A phenylalanine in a loop of the target marked one end of the binding site, which ran from there along an edge strand and a neighbouring, alanine-rich helix. The target was an unannotated protein from an Actinomycetes bacterium, possibly a single domain of it, and the binder was a 65-residue miniprotein.

Target sequence: MEAAGGGAIVCMSSIAAQEEFAGPGSFGPMKAAMTAYASNLSQSLAPKGIRVNVVSPGPVFFEGGNWDTIKTHMEAFYDATVAKMPLKRLGQPNEVANAIAFLASPAASLITGANLVIDGGYTKRIKF

Starting binder: SDDLLELLEEIEFTDEDGNTFIIRVYRFNEDYDDEDAKEAARDITKEGFSPPPGTLLIPILIFRY

Folding the sequences together gives this model.
Amino acid sequence: MEAAGGGAIVCMSSIAAQEEFAGPGSFGPMKAAMTAYASNLSQSLAPKGIRVNVVSPGPVFFEGGNWDTIKTHMEAFYDATVAKMPLKRLGQPNEVANAIAFLASPAASLITGANLVIDGGYTKRIKF
Amino acid sequence: SDDLLELLEEIEFTDEDGNTFIIRVYRFNEDYDDEDAKEAARDITKEGFSPPPGTLLIPILIFRY
């Protein structure tokens, strides 16, 4: 029962450290299903002025987080992960938050049904 | 920060392969400015990257104008 205002929905698809240990595709089917569901929802809610988008971050570092623990106790694995990242660093929580805020804002008024990958190039590396 | 968000729903389920998922639906309080919203989103991001073992946490954030 929406008023005449608009809105935005942002779904976070996050990467857990155990996904890195479990190998490619362990959570992939569910993430794909969520992306498809958000895309369908973006179509049904568009007449109400509600946009629906997905944010898909890569590895993110913060004090007390899983990657902080990995850096402390599994430094070689941490270093290998950084080496795989095109930007040569993990993301930070504020970088994900900025993307969420952008997608929720009027600056993204034409963006709906999108999946914004913000992983520093980690999960979409191309080997030519 | 906590005043910016209302947890509307939390749903836990396990798929046929034994993977556990937790969906948390948050609604942002429309009375707060953009910088407060960014701070709350940063906190939710940290929470999304700190799931229980064997679990994928999926935050869903609802913004209304």

All structures and binding outcomes here were predicted by a model, and none was measured.

At the start, the binder's third strand paired with the target's backbone from Gly6 to Met12. The binder's helix lay against target Pro93 to Ala101 and reached that loop phenylalanine, Phe62. Each mutant was compared with the parent sequence, meaning the best design up to that point.

## Mutant 1: position 61

L61W was predicted to destabilize the complex severely. Binder Leu61, in the pairing strand, had hydrogen-bonded to the backbone of target Val10 and rested against Ile100. Tryptophan kept both contacts and also packed against Val10, but binder Thr45 lost target Met12 and binder Phe63 lost Ile100. The large indole probably crowded its neighbours where strand and helix met the target.

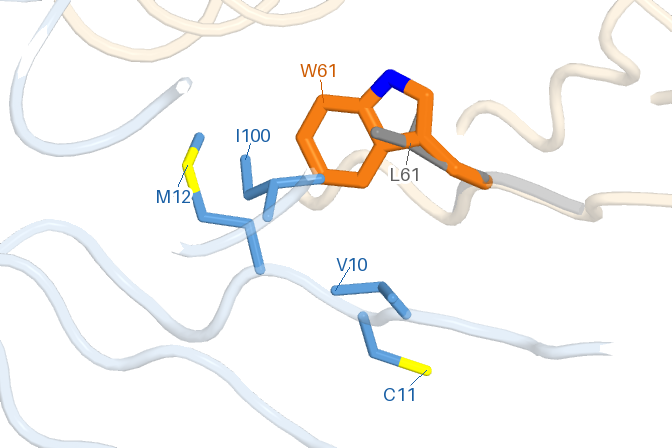
L61W beside target Val10, Cys11, Met12 and Ile100, with the old side chain gray, the new one orange and the target's residues blue. Only one of the repeated predictions is pictured each time, with dashes for its possible hydrogen bonds; only those that persist from model to model count as bonds in the text.

## Mutant 2: helix and C-terminus

With R42Q, K46P, F63L and Y65R, predicted affinity was far lower. The model could not place this mutant reliably, so only the old contacts were informative. Binder Arg42 and Lys46 had flanked target Pro93, while Phe63 and Tyr65 had covered the surface around target Gly6, Ala8 and Ala104. Proline may have disrupted the helix, or losing both rings may have loosened the strand.

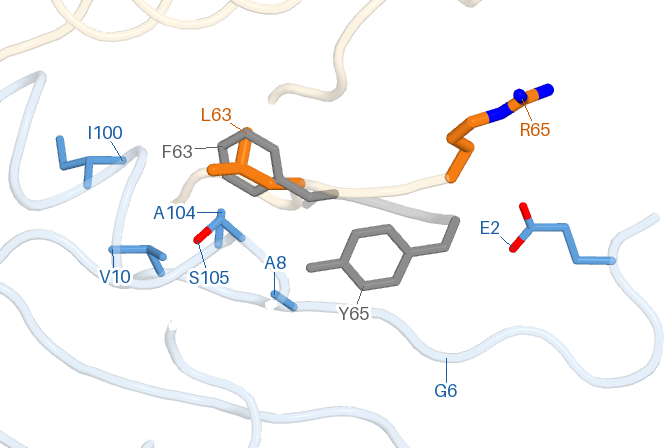
F63L and Y65R near target Gly6, Ala8, Val10, Ile100 and Ala104.

## Mutant 3: positions 19, 38, 55 and 56

N19D, K38R, T55M and L56Y left predicted binding about the same. Binder Arg38 added a hydrogen bond to target Asn98, and Tyr56 reached Gln18 as well as Phe27. However, binder Asp19 no longer touched Phe27, and Met55 lacked the earlier backbone bond to Gln18. These changes either offset one another or mattered little.

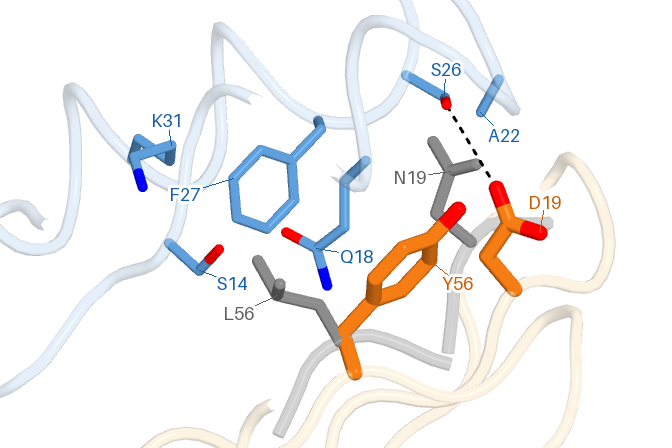
L56Y and N19D near target Gln18, Ser26 and Phe27.

## Mutant 4: positions 13, 38, 56 and 59

The mutant carrying F13M, K38A, L56A and P59W underperformed in silico. Binder Trp59 kept the backbone pairing with target Met12 and spread onto Ser13 and Ser14, while Ala56 still reached Phe27. Binder Met13 only grazed target Met30, though, and Ala38 lost Ala101. Thinner packing at those two sites may have outweighed the tryptophan's added reach.

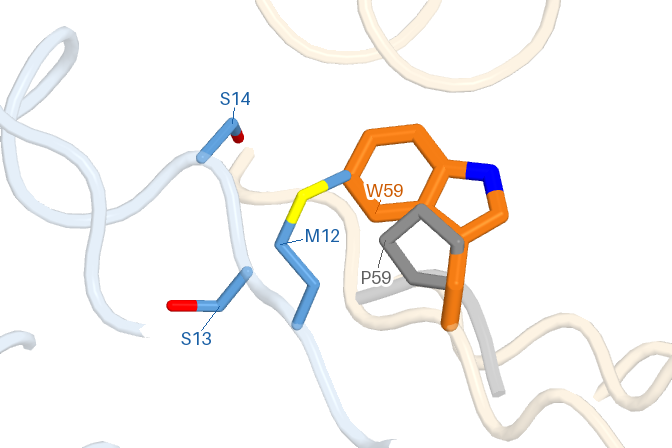
P59W beside target Met12, Ser13 and Ser14.

## Mutant 5: positions 46, 52, 57 and 58

Together, K46Q, P52V, L57D and I58V were predicted to impair binding. Binder Gln46 and Val58 kept their predecessors' partners, but Val52 and Asp57 lost faint contacts with target Gln18 and Ser14. Binder Thr55 also lost its bond to Gln18, and Leu61 slipped off Ile100. Aspartate is a poor strand former and may have unsettled this segment, although it was not tested alone.

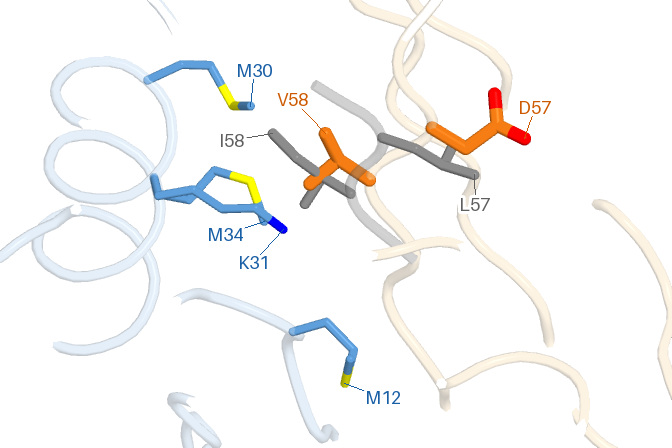
I58V and L57D near target Met12, Met30, Lys31 and Met34.

## Mutant 6: positions 13, 19, 21 and 64

By the model, the mutant with F13I, N19D, F21P and R64H was about as likely to bind as the parent sequence. Binder Ile13 and Pro21 still met target Met30, so aromatic rings seemed dispensable there, though positions 19 and 21 both lost Phe27. Binder His64 reached target Met1, and Tyr32 settled against Ala101, Ala104 and Ser105. Lost contacts with target Met12, Asn94 and Ile100 may have cancelled those gains.

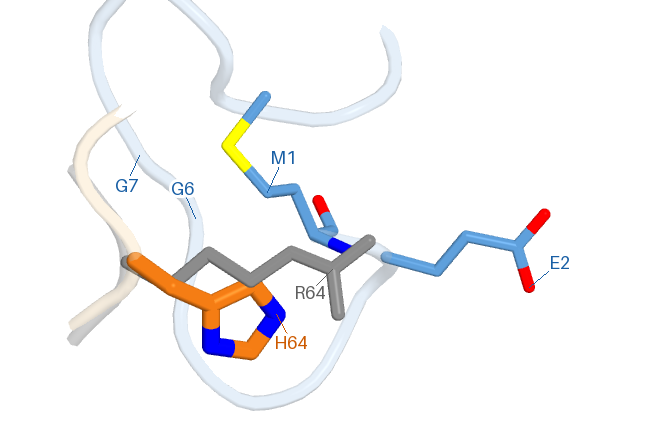
R64H near target Met1, Glu2, Gly6 and Gly7.

## Mutant 7: positions 38, 41, 61 and 65

K38M, A41R, L61Y and Y65W were predicted to impair binding sharply. Binder Met38 stayed on target Ala101, but Arg41 left the place that alanine had filled against Ala97 and Ile100. Binder Tyr61 also lost Ile100, and Trp65 lacked the tyrosine's hydrogen bonds to target Gly6 and Ala104. Bulk at 41 and 61 plausibly pushed the surfaces apart, in keeping with L61W.

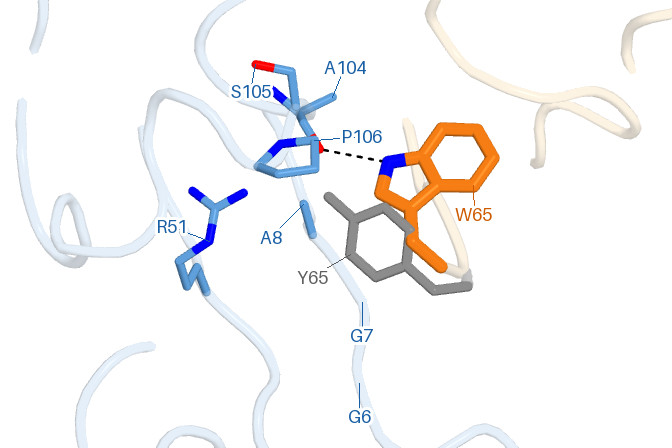
Y65W near target Gly6, Gly7, Ala104 and Ser105.

## Mutant 8: positions 42, 48, 57 and 60

R42G, G48E, L57M and I60N made the binder far less likely to bind, by the model, which found no dependable arrangement for the pair. Binder Arg42 had lain against target Pro93 and Asn94, and Ile60 against Cys11, while Gly48 and Leu57 had only brushed Ser14. Glycine could have weakened the helix, and polar asparagine probably suited the hydrophobic strand poorly, but their effects could not be separated.

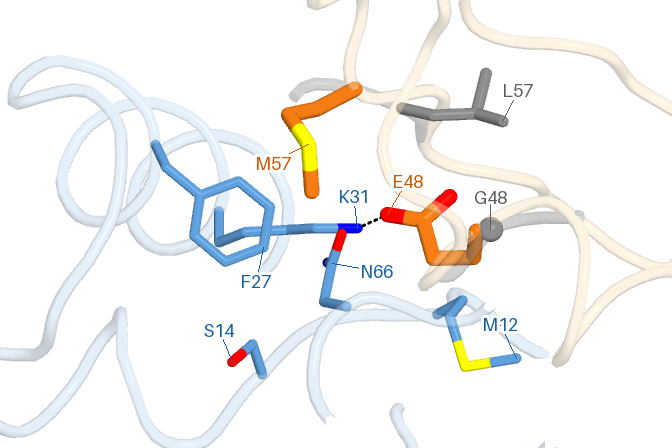
G48E and L57M near target Met12, Ser14, Phe27 and Asn66.

## Mutant 9: position 50

S50N made no appreciable difference to predicted affinity. In the loop after the binder's helix, serine had grazed target Phe62, and asparagine touched Gly64 and Asn66 just as lightly. The position appeared too peripheral for this polar exchange to matter.

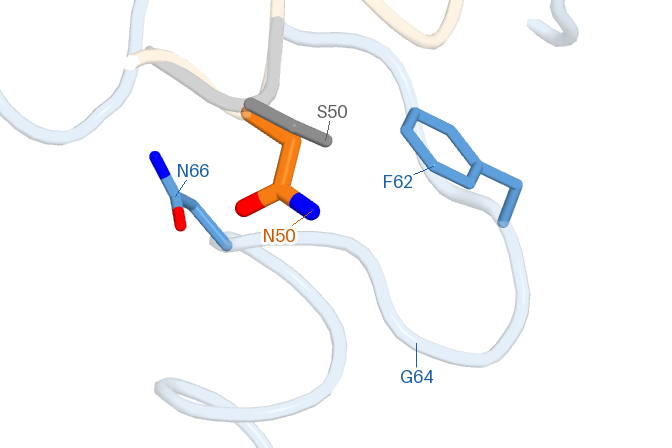
S50N near target Phe62, Gly64 and Asn66.

## Mutant 10: along the third strand

The combination of L56F, L57Y, I60V and Y65K matched the parent sequence in silico. Binder Phe56 added packing against target Gln18 and Pro24, Tyr57 made no lasting contact, and Val60 kept Cys11. Binder Lys65 gave up the tyrosine's hydrogen bonds, so the terminal ring seemed replaceable, at least alongside these mutations.

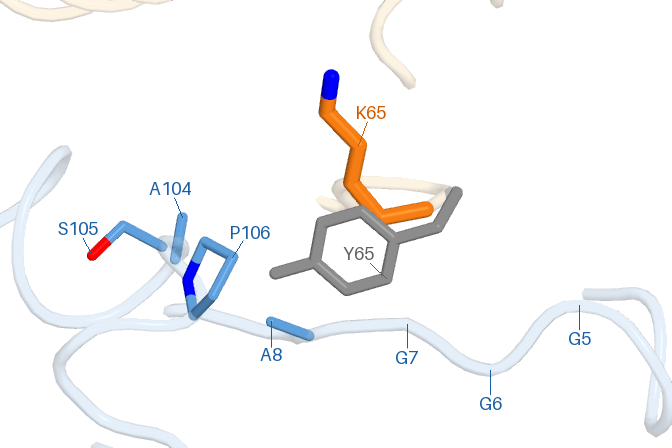
Y65K near target Gly5, Gly6, Gly7 and Ala104.

## Mutant 11: position 34

D34F was predicted to stabilize the complex and became the new parent sequence. Aspartate, early in the binder's helix, had made no sustained contact, whereas phenylalanine lay on target Ala101. Binder Tyr32 also hydrogen-bonded to the Ala101 backbone and packed against Ala104 and Ser105, although contacts with target Met12, Gln18 and Asn66 weakened elsewhere. Tyr32 had done the same in mutant 6 without a net gain, so replacing a charge with a ring over the exposed alanine was the likelier cause.

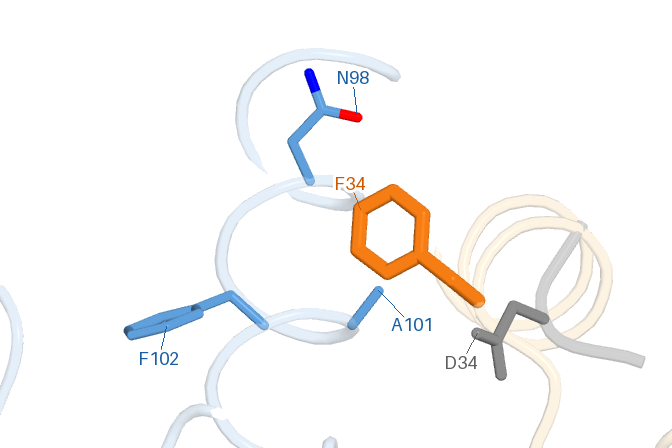
D34F beside target Asn98, Ala101 and Phe102.

## Mutant 12: positions 46, 50, 61 and 62

Predicted affinity was much lower with K46E, S50H, L61K and I62E, and the binder's placement became uncertain. Binder Lys46 had packed against target Phe62 and Pro93, with Ser50 at the fringe. Binder Leu61 had paired with target Val10, and Ile62 had touched Met1. Charges at these two hydrophobic strand positions were probably costly to bury, though the reversal at 46 may have contributed.

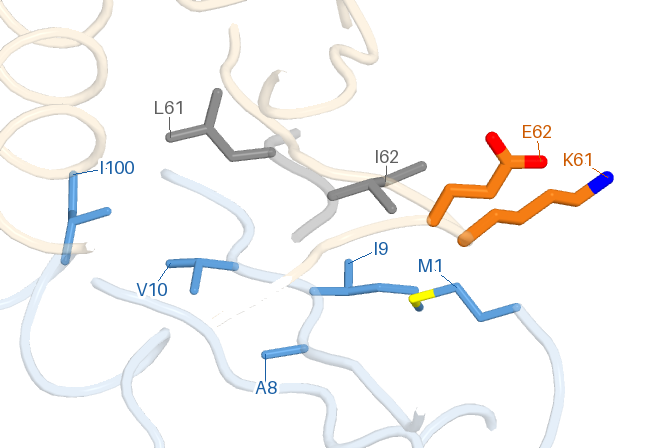
L61K and I62E, laid onto the parent sequence's pose, near target Met1, Ala8, Ile9, Val10 and Ile100.

## Mutant 13: positions 42, 51, 55 and 64

R42A, P51K, T55V and R64P had little effect on predicted binding. Binder Ala42 lost the arginine's hydrogen bond to target Asn94, Val55 left Gln18, and Pro64 left Met1. The backbone of binder Lys51 gained a bond to target Asn66. Arg42 thus seemed dispensable, so its loss alone was unlikely to explain mutants 2 and 8.

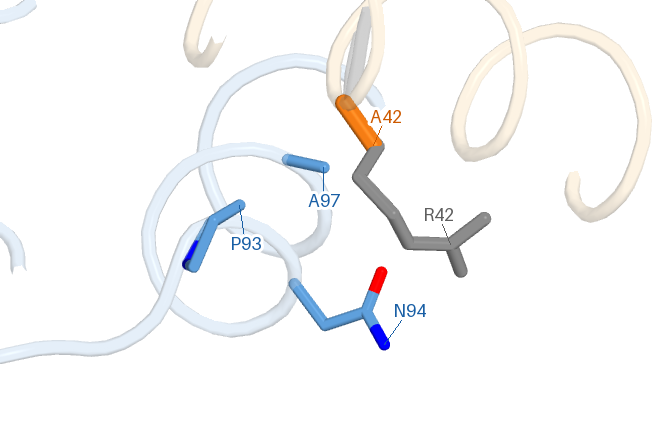
R42A beside target Pro93, Asn94 and Ala97.

## Mutant 14: positions 21, 30, 49 and 57

F21Y, E30K, F49L and L57F were together predicted to improve binding, and all four passed into the new parent sequence. At the end of the binder's helix, Phe49 had spread across target Ser14 and Pro57 to Phe62, while leucine sat more compactly against Met12, Val60 and Phe62. Binder Phe57 gained a backbone hydrogen bond to target Ser14, Tyr21 kept Met30 but lost Phe27, and Lys30, like the glutamate before it, made no steady contact. A closer fit at 49 or firmer strand attachment could have explained the gain, but neither was isolated.

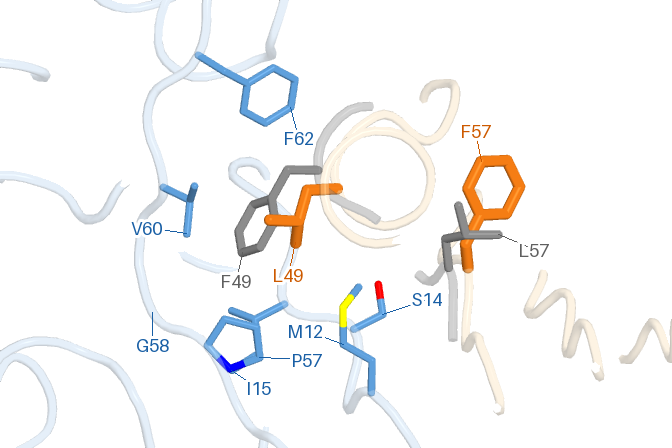
F49L and L57F near target Met12, Ser14, Val60 and Phe62.

## Mutant 15: positions 42, 45, 49 and 59

R42I, T45I, L49S and P59V performed on a par with the parent sequence in silico. Binder Ile42 traded the bond to target Asn94 for packing, and Ile45 extended from Pro93 and Val96 to Met12, Ala97 and Ile100. Binder Ser49 lost target Met12 and Val60 but gained a backbone bond to Asn66, while Val59 kept only its backbone pairing with Met12. The isoleucines may have made up for packing lost at 49 and 59.

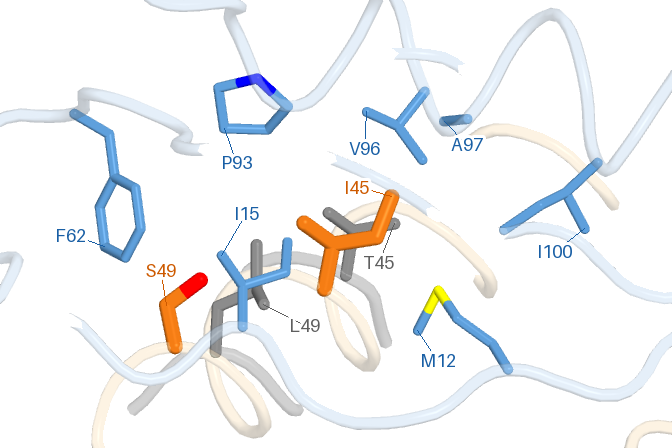
T45I and L49S near target Met12, Phe62, Pro93, Val96 and Ile100.

## Mutant 16: positions 38, 41, 49 and 64

K38W, A41Y, L49M and R64V were predicted to destabilize the complex greatly. Binder Trp38 only skimmed target Ala97 and Asn98, Met49 exchanged Met12 for Ser14 and Pro57, and Val64 lost its faint contacts. Binder Tyr41 kept target Ala97 and Ile100 and added Ala101, yet Tyr32 lost its hold on the end of that helix. As in mutant 7, a large residue at 41 may have wedged the helices apart.

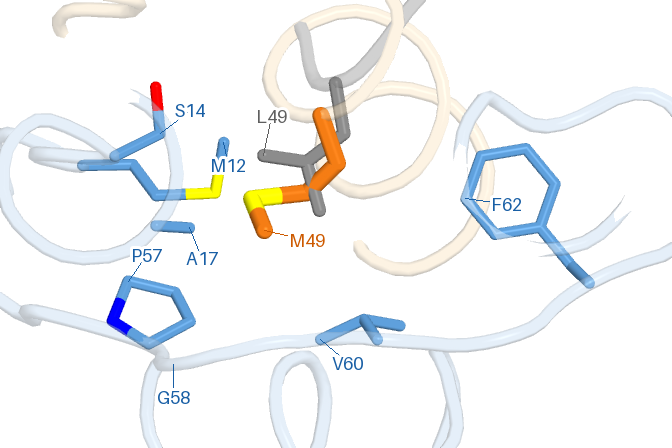
L49M near target Met12, Ser14, Pro57, Val60 and Phe62.

## The best design and the target's preferences

Mutant 14, carrying F21Y, E30K, D34F, F49L and L57F, was the best design. It far outperformed the starting binder in silico, and its interface was modelled with confidence.

Final binder: SDDLLELLEEIEFTDEDGNTYIIRVYRFNKDYDFEDAKEAARDITKEGLSPPPGTLFIPILIFRY

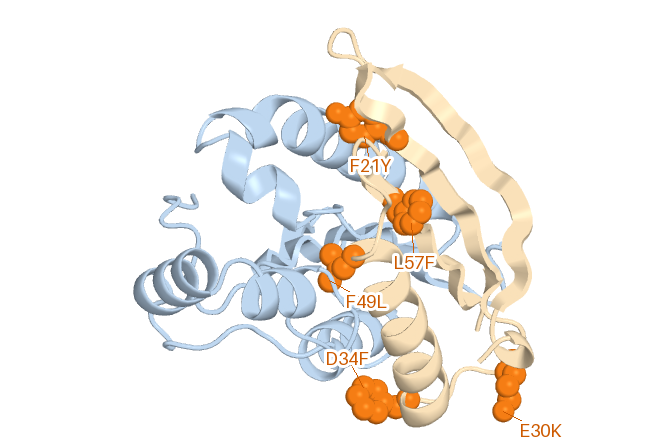
The whole final complex, with the target pale blue, the binder pale orange and side chains that differ from the start as orange spheres.

The predictions favored a binder strand whose positions 59, 61, 63 and 65 paired with target Met12, Val10, Ala8 and Gly6, with hydrophobic side chains from 58 to 63. Leucine suited position 61, where tryptophan alone was very costly and tyrosine and lysine appeared only in much poorer mutants.

On the binder's helix, the model favored phenylalanine at 34 over target Ala101, the only gain traced to a single mutation. It also appeared to prefer a small residue at 41 against target Ala97 and Ile100. Threonine or isoleucine at 45 covered target Pro93 and Val96, and leucine at 49 fitted Met12, Val60 and Phe62, though serine was tolerated alongside Ile42 and Ile45. Every mutant that replaced binder Lys46 fared worse, but always with other mutations present.

Binder positions 19, 42, 50, 55, 56 and 64 accepted some substitution. The predictions argued chiefly against bulk at 41 and 61 and, less conclusively, against polar or charged residues in the pairing strand's hydrophobic middle and proline or glycine introduced into the helix.